# Nanobody changes against a Burkholderiales response regulator

The surface this nanobody covers is made of helices, a neighbouring loop and strand, and the N-terminus of its target, a response regulator transcription factor from Burkholderiales.

Target sequence: MTPVLHLVDDDLGFRRALARLLRALGHTVQEYGSAQEFLAVPSPAAGCLLLDVHMPGLSGLDLQARLAPHADSLPVIFITGQGDIPMSVRAIRAGAEDFLTKPVGRVVLVEAIERALARAERARATQERQAARAQLLARLSAREHEVALLLARGWLNKQVAAALGTTERTVKAHRSRIMEKLAIRSAVELARLLDQA

Starting nanobody: QLQLVESGGGLVQPGGSLRLSCEASGFTFSDLNMGWYRQAPGKQRELVAFIYRHGSALYADSVKGRFTISRDNAKNTVYLQMNSLRPEDTAIYYCAARNYSSGRYSRYWGKGTPVTVSS

Predicted starting complex, target first:
């Protein structure tokens, strides 16, 4: 999948020129004239956000704050004509990948994009692993989940049966189905899967 | 096995030239964006030159007009021709690659090749 550079800037002349440059370098770019225009998109394509600070309505800092739960999966690079050291420190502490002042050197911009895309790729990989694990665990019945938690602690079938008010035969049956449903072969694998929550 | 191997570093006098090479193996080279980075003692690693898979090149202001990045897809190699070298160009030079088509990891790094510019 080709990452998308989401360029949000209300300055039509600058935005158009930067988009043309980035496309000529081989990037896929989507342009937005305001923060509200970006927020209207229900599922923005994977990539990173190139964001002006000073815009009418919602500022770039306001948009960053609204996107804070997604800071790693859609990293923000600020590109602004006005910025000072305290503002850049606040933006970085709030999760921005970089804070660049206009005019932006092409090498500086490319390196910031490279870092942002790497960060987004790592975040997506982690989210995909967590989603796959959640889907596997969702295959377990409520009772199987209870049995799995105790087996993951290293408890013997007798101990699990006693704790859950059932028989060792019933625990063995649940254990077999848990291993089958999760495509695992050992209590160690089960413990690892459950401990990553 | 994915590998980047730099060569061509060494000691050179001010005003001299060096050509660095970075050979990539285990990649589909035509899919790679490649960069040369450098790190001087006590400094942060910085991007010096970048070349996109389609041949477009970018340079840091400090080296513009003196350094040229190029690629040879037939040899799976990226080059950095360094002319008019100055003492401030002294650093360890690193090759880096990213394959956007794979979507897996951010960058692969070489081990670096030292360049010293002094009289």
């Amino acid at each position: 999948m080709t990452p998308v550079l989401h360029l949000v800037d209300d300055d039509l002349g600058f935005r158009r020129a930067l988009a043309r440059l980035l496309r000529a370098l081989g990037h896929t770019v989507q342009e937005y004239g305001s923060a509200q225009e970006f927020l209207a998109v229900p599922s923005p394509a994977a990539g990173c956000l190139l964001l002006d600070v000073h815009m009418p309505g919602l500022s770039g800092l306001d948009l960053q704050a609204r996107l804070a739960p997604h800071a790693d999966s859609l990293p923000v690079i600020f590109i602004t004509g006005q910025g000072d050291i305290p503002m850049s420190v606040r933006a970085i502490r709030a999760g921005a990948e970089d804070f660049l002042t206009k005019p932006v050197g092409r090498v500086v911009l490319v390196e910031a994009i490279e870092r942002a895309l790497a960060r987004a790729e790592r975040a997506r990989a982690t989210q995909e692993r967590q989603a796959a694990r959640a889907q596997l665990l969702a295959r377990l019945s409520a009772r199987e989940h209870e049995v799995a938690l105790l087996l993951a602690r290293g408890w013997l079938n007798k101990q699990v049966a006693a704790a859950l008010g059932t028989t060792e035969r019933t625990v063995k049956a649940h254990r077999s189905r848990i291993m089958e449903k999760l495509a695992i072969r050992s209590a160690v694998e089960l413990a690892r899967l459950l401990d990553q929550a | 096995q994915l590998q980047l191997v730099e060569s061509g570093g060494g000691l050179v006098q001010p005003g001299g030239s060096l050509r660095l090479s970075c050979e990539a193996s285990g990649f589909t080279f035509s899919d790679l964006n490649m960069g040369w980075y450098r790190q001087a003692p006590g400094k942060q690693r910085e991007l010096v030159a970048f070349i996109y898979r389609h041949g477009s090149a970018l340079y840091a202001d400090s080296v513009k007009g003196r350094f040229t990045i190029s690629r040879d897809n037939a040899k799976n190699t990226v080059y950095l021709q360094m002319n008019s070298l100055r003492p401030e160009d002294t650093a360890i030079y690193y090759c880096a690659a990213r394959n956007y088509s794979s979507g897996r990891y951010s960058r692969y790094w070489g081990k670096g090749t030292p360049v010293t510019v002094s009289s």

All structures here are computer models, and their binding effects are predicted rather than measured. Numbering is sequential along each chain, not by an antibody scheme. Every change is made to the nanobody's running best, initially the starting design, and is carried forward only where stated.

## Step 1

Problem: With R to K at position 107 in CDR3, is the variant or the running best predicted to bind more tightly?

Solution: The running best. Lysine keeps the positive charge, but neither design is placed reliably on the target, so contacts cannot explain the difference.

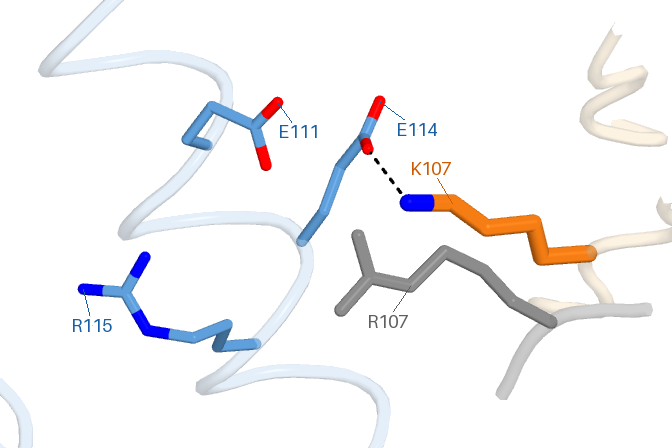
R to K at position 107, with the old side chain gray, the new one orange and target E111, E114 and R115 blue. These views use one predicted model apiece and draw its polar contacts as dashes; the text counts only contacts that most of the models share.

## Step 2

Problem: Is Y to L at position 52 in CDR2 deleterious to predicted binding?

Solution: Yes. An aromatic ring and its hydroxyl are removed, but both poses are uncertain, leaving the cause open.

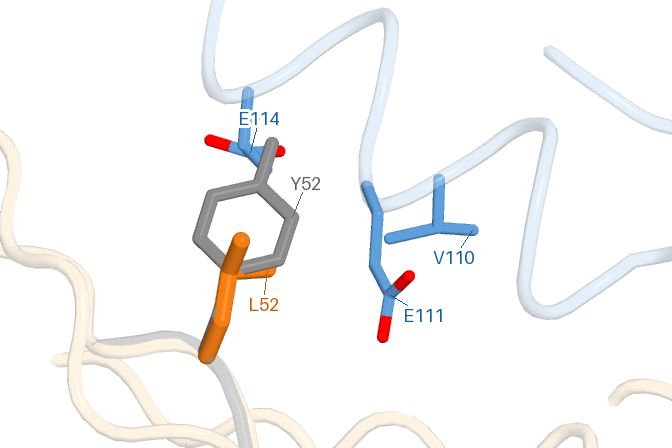
Y to L at position 52 near target V110, E111 and E114, with the old binder laid onto the new pose.

## Step 3

Problem: Do S to N at position 56 (CDR2) and Y to F at position 100 (CDR3) leave predicted binding unchanged?

Solution: No, it rises greatly, and this variant becomes the running best. A credible pose emerges: binder N56 hydrogen-bonds to the backbone of target A24, and binder F100 rests against target T2. The amide's longer reach or the loss of tyrosine's hydroxyl may help, but their effects cannot be separated.

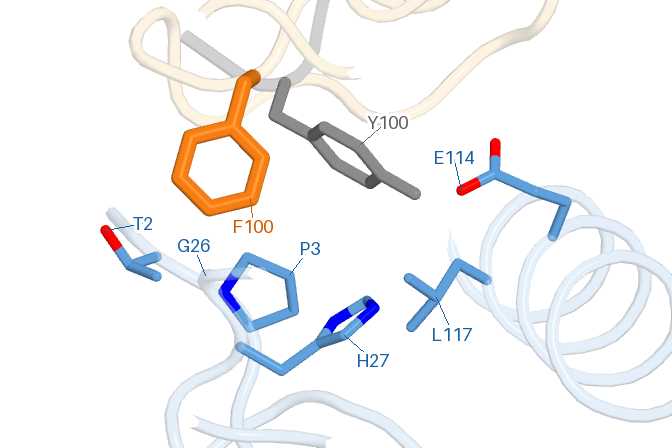
Y to F at position 100, with target T2, P3, G26 and H27.

## Step 4

Problem: Which is expected to bind more tightly, the running best or a CDR3 variant with Y to V at position 105 and R to E at position 107?

Solution: The running best, by far. Its Y105 hydrogen-bonds to the target's M1 backbone and lies against P3, L117 and E121, while its R107 forms a salt bridge with target E111. The variant has no dependable pose, perhaps because valine covers less surface or glutamate repels the acidic helix.

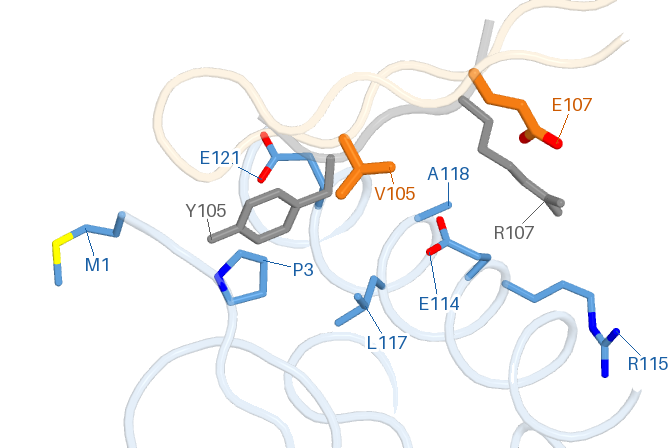
Y to V at position 105 and R to E at position 107, with target M1, P3, L117 and E121.

## Step 5

Problem: Are Y to I at position 105 and R to D at position 107 predicted to be deleterious?

Solution: Yes, severely, and the pose becomes uncertain. Isoleucine lacks tyrosine's hydroxyl, and aspartate cannot form a salt bridge with target E111. Charge reversal is again plausible as a cause, but is not isolated.

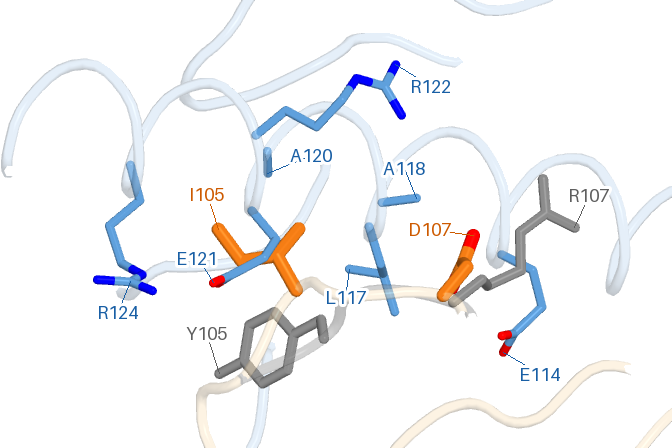
Y to I at position 105 and R to D at position 107, laid onto the earlier pose near target E114, L117 and E121.

## Step 6

Problem: Does modelled binding stay the same after L to S at position 58 (CDR2) and R to N at position 98 (CDR3)?

Solution: No, it falls sharply. Binder L58 sits against target L25, R106 and V110, and binder R98 forms a salt bridge with target E114. Losing nonpolar surface, positive charge or both could explain why the variant finds no clear placement.

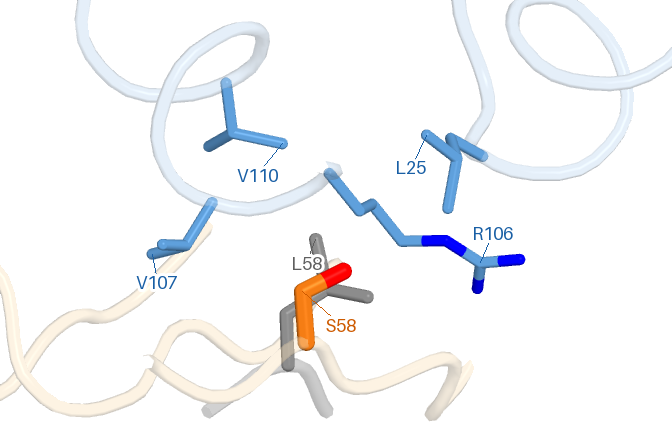
L to S at position 58, with target L25, R106, V107 and V110.

## Step 7

Problem: Compare H to N at position 54 in CDR2 with the running best: which has the tighter predicted binding?

Solution: The variant, which becomes the running best. Histidine has no lasting contact, whereas asparagine hydrogen-bonds to the backbone of target L25. A compact amide seems to suit the backbone exposed at this helix end.

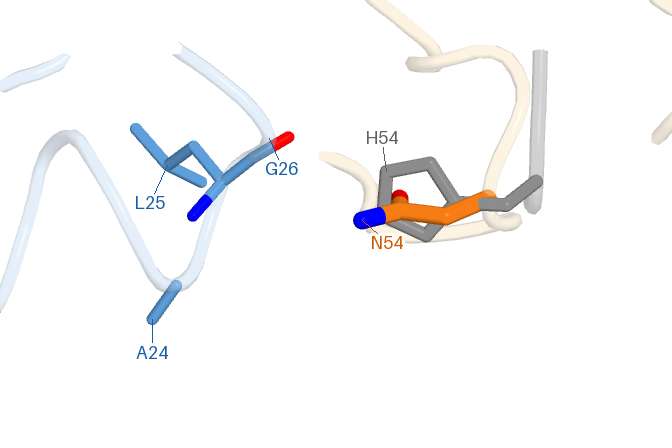
H to N at position 54, with target A24, L25 and G26.

## Step 8

Problem: Do R to N at position 98 and S to L at position 106, both in CDR3, harm predicted binding?

Solution: Yes, greatly. Binder N98 hydrogen-bonds to target E114 in place of the salt bridge, while binder L106 presses against target E121, which serine only grazed. Nearby binder residues gain and lose contacts, with F100 leaving target G26. As in step 6, the missing arginine is a suspect, though it never changes alone.

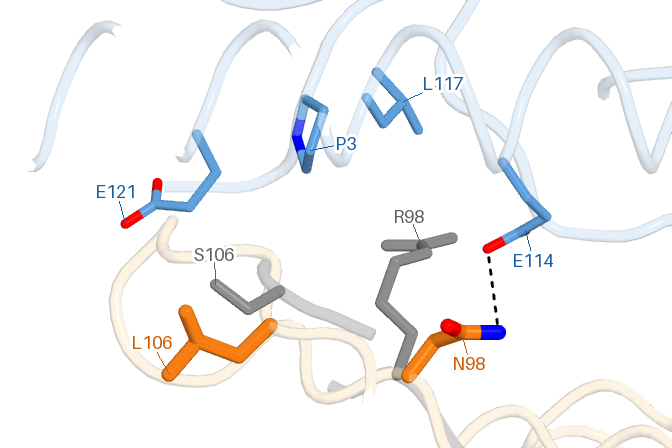
R to N at position 98 and S to L at position 106, with target E114, L117 and E121.

## Step 9

Problem: Is computed binding unaffected by N to L at position 56 and F to W at position 100?

Solution: No, it drops steeply, and no reliable pose remains. Leucine's side chain cannot reproduce the hydrogen bond to target A24, and tryptophan may be too bulky where phenylalanine meets target T2 and G26.

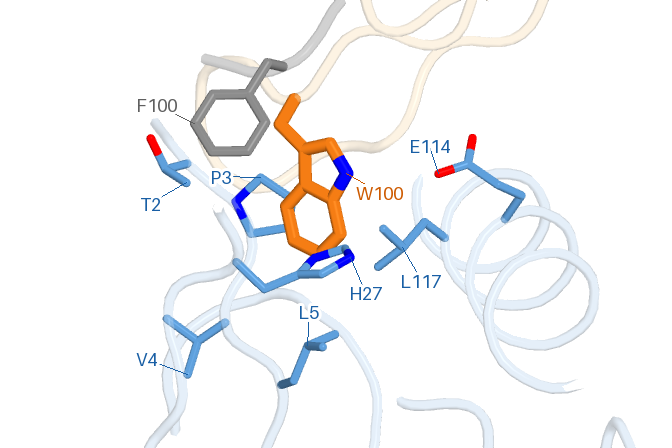
F to W at position 100, laid onto the earlier pose near target T2, P3 and H27.

## Step 10

Problem: With Y to S at position 52 and Y to R at position 105, is the variant or the running best predicted to bind more tightly?

Solution: The variant, and both changes are carried forward. Binder Y52 lay against target L25, H27 and V110, hydrogen-bonding to H27; serine still touches L25 and bonds to the target's A24 backbone. Binder R105 merely brushes target E121, giving up tyrosine's broader packing.

The pose shifts. Binder N33 now bonds to the target's L25 backbone and framework L47 engages target V110 and E111, while binder Y37 releases E111. The gain may come from this reseating, for which neither change can claim sole credit.

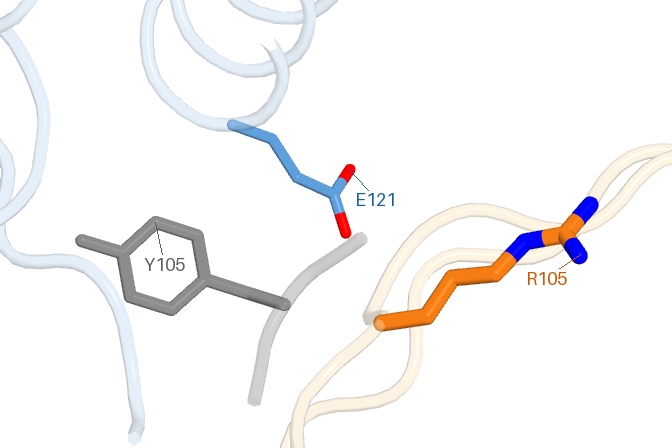
Y to R at position 105 near target E121, with the old binder laid onto the new pose.

## Step 11

Problem: Are F to Y at position 100 and R to Y at position 105 deleterious to modelled binding?

Solution: Yes, strongly. Binder residue 100 keeps its backbone bond to target T2 and its contact with H27, but leaves G26. Both tyrosines now lean on target P3 and L117, and binder L47 loses target V110. The rings may compete for one patch, so added packing need not mean a better fit.

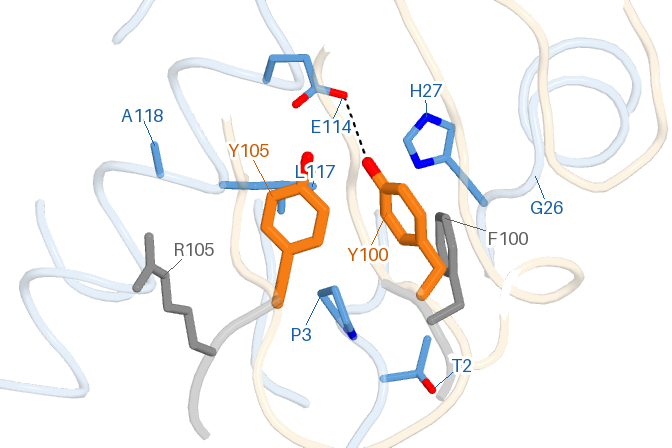
F to Y at position 100 and R to Y at position 105, with target T2, P3, H27 and L117.

## Step 12

Problem: Do R to Y at position 53 (CDR2) and R to W at position 98 leave predicted binding unchanged?

Solution: No, it goes far down, and the placement becomes doubtful. Binder R53 hydrogen-bonds to the target's G26 backbone, while binder R98 pairs with target E114 and touches L117. Neutral, rigid rings probably substitute poorly for these flexible, charged side chains.

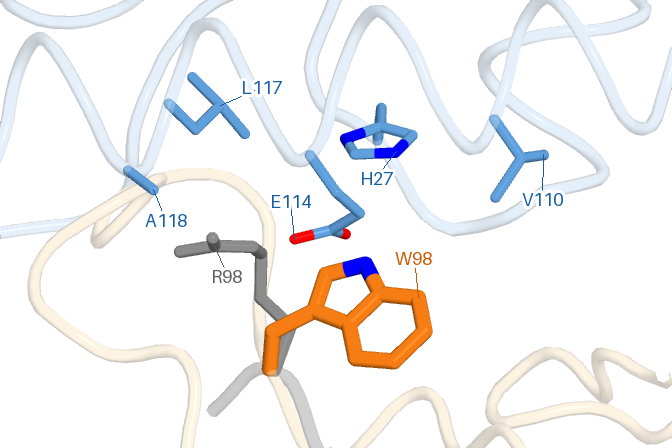
R to W at position 98, laid onto the earlier pose near target H27, E114 and L117.

## Step 13

Problem: Compare Y to L at position 59 in CDR2 with the running best: which is expected to bind more tightly?

Solution: Neither; they look about equivalent, and tyrosine stays. Both side chains only skim target V107, suggesting a peripheral position. Binder S106 loses its backbone bond to target E121 at little apparent cost.

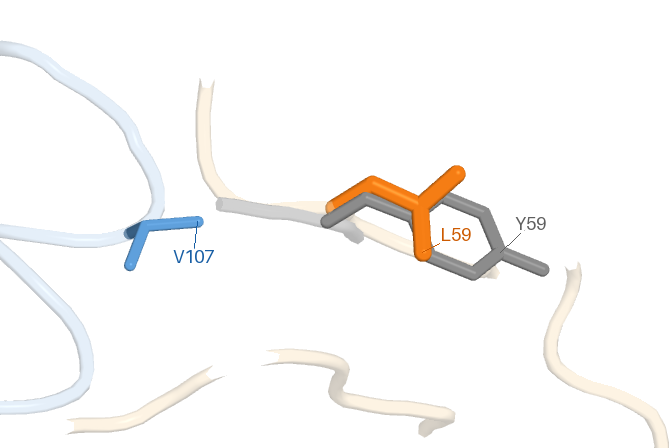
Y to L at position 59, with target V107.

## Step 14

Problem: Is L to F at position 58 deleterious to predicted binding?

Solution: Yes, severely. The contacts do not explain it: both side chains meet target L25 and R106, and binder S106 even gains a hydrogen bond to target E121. The larger, flat ring may fit this patch less well.

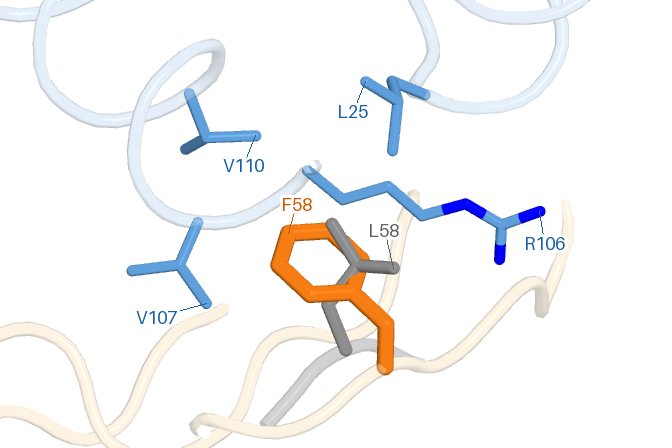
L to F at position 58, with target L25, R106, V107 and V110.

## Step 15

Problem: Does computed binding hold steady with S to V at position 52 and F to N at position 100?

Solution: No, it falls greatly, with no trustworthy pose. Valine offers no hydroxyl to the target's A24 backbone, and asparagine has no ring to lay against target G26 and H27. Either loss could be responsible.

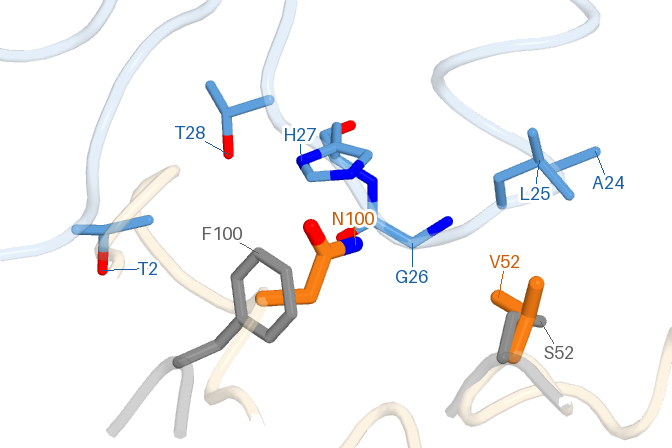
S to V at position 52 and F to N at position 100, laid onto the earlier pose near target A24, G26 and H27.

## Step 16

Problem: Which has the tighter modelled binding, the running best or the variant with S to N at position 106?

Solution: They look about equal, so serine stays. Serine bonds to target E121 through its backbone, and asparagine also hydrogen-bonds there, which may explain the tolerance. Binder R98 gains a salt bridge to that glutamate without evident benefit.

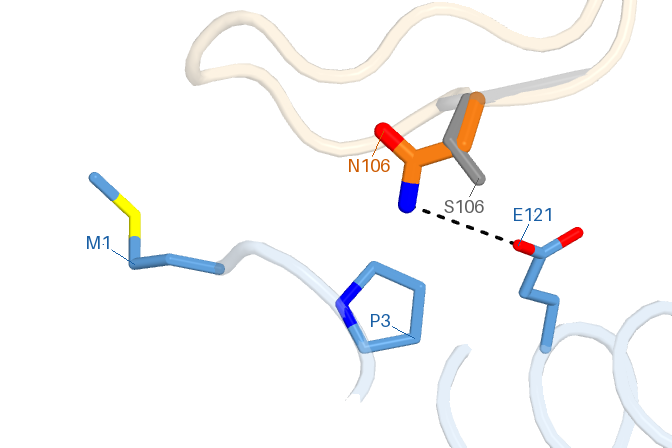
S to N at position 106, with target M1, P3 and E121.

## Step 17

Problem: Are S to Y at position 52 and L to F at position 58 expected to harm binding?

Solution: Yes, greatly, and the pose becomes unreliable. Both original residues touch target L25, so enlarging them may crowd it. The phenylalanine is already costly alone in step 14, leaving tyrosine's share unknown.

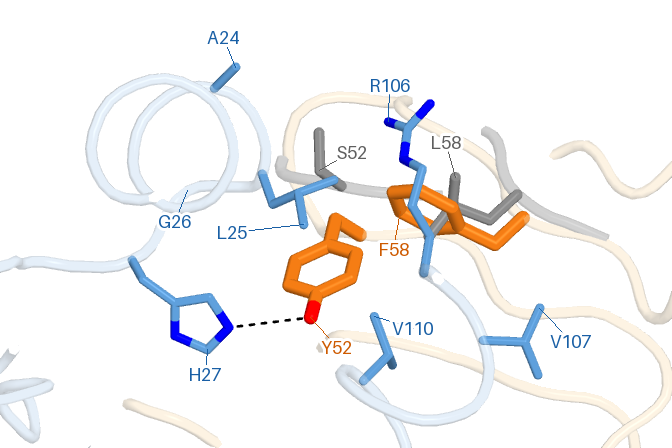
S to Y at position 52 and L to F at position 58, with target A24, L25, R106 and V110.

## Step 18

Problem: Do N to M at position 33 (CDR1) and R to L at position 53 leave predicted binding unchanged?

Solution: No, it drops sharply, and the variant cannot be placed with confidence. Binder N33 and R53 hydrogen-bond to the backbone of target L25 and G26, respectively. Nonpolar replacements probably leave those backbone groups without partners.

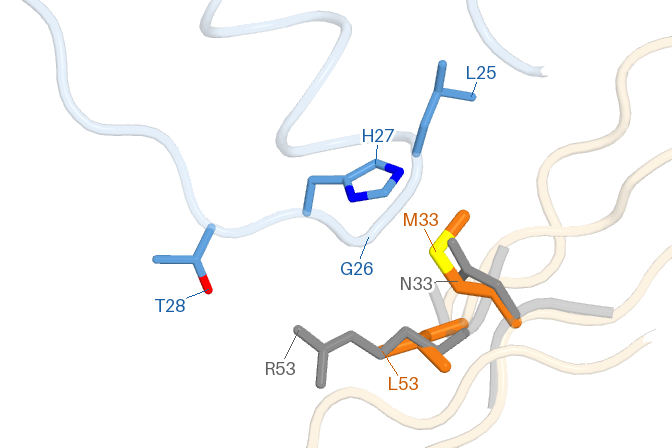
N to M at position 33 and R to L at position 53, laid onto the earlier pose near target L25, G26 and H27.

## What the target wants from a binder

The best design overall is the step 10 variant, which carries S52, N54, N56, F100 and R105. It has a confidently modelled interface and is predicted to bind far better than the start.

Final nanobody: QLQLVESGGGLVQPGGSLRLSCEASGFTFSDLNMGWYRQAPGKQRELVAFISRNGNALYADSVKGRFTISRDNAKNTVYLQMNSLRPEDTAIYYCAARNFSSGRRSRYWGKGTPVTVSS

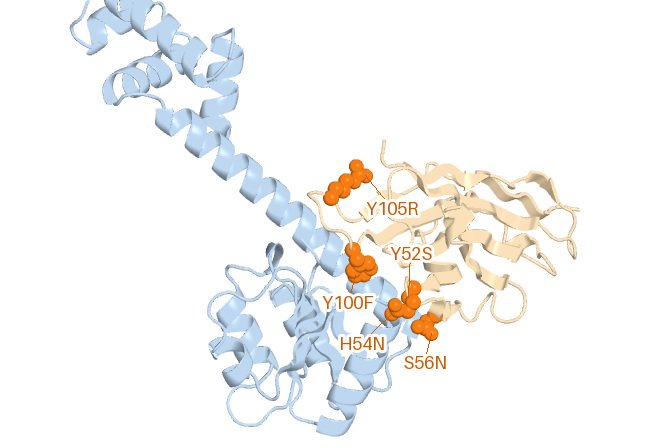
The final complex, with the target pale blue, the binder pale orange and side chains that differ from the start as orange spheres.

The predictions favor hydrogen-bonding side chains facing the target's backbone from R23 to G26, supplied by binder N33, S52, R53, N54 and N56. Of these, only N54 shows its benefit in isolation. The nonpolar patch around target L25 and V110 suits binder L47, F50 and L58, with leucine strongly preferred to phenylalanine at position 58.

Along the acidic helix they favor positive charge: binder R98 and R107 pair with target E114, and binder R104 with target E128. Phenylalanine is favored at binder position 100, against target G26 and H27, while binder positions 59 and 106 tolerate the single changes tried.

The predictions argue against acidic residues at binder position 107, removing arginine at 98, adding bulk around target L25, and replacing the backbone-binding polar side chains with nonpolar ones. Most of these cautions rest on paired changes, so they are less certain for any one position.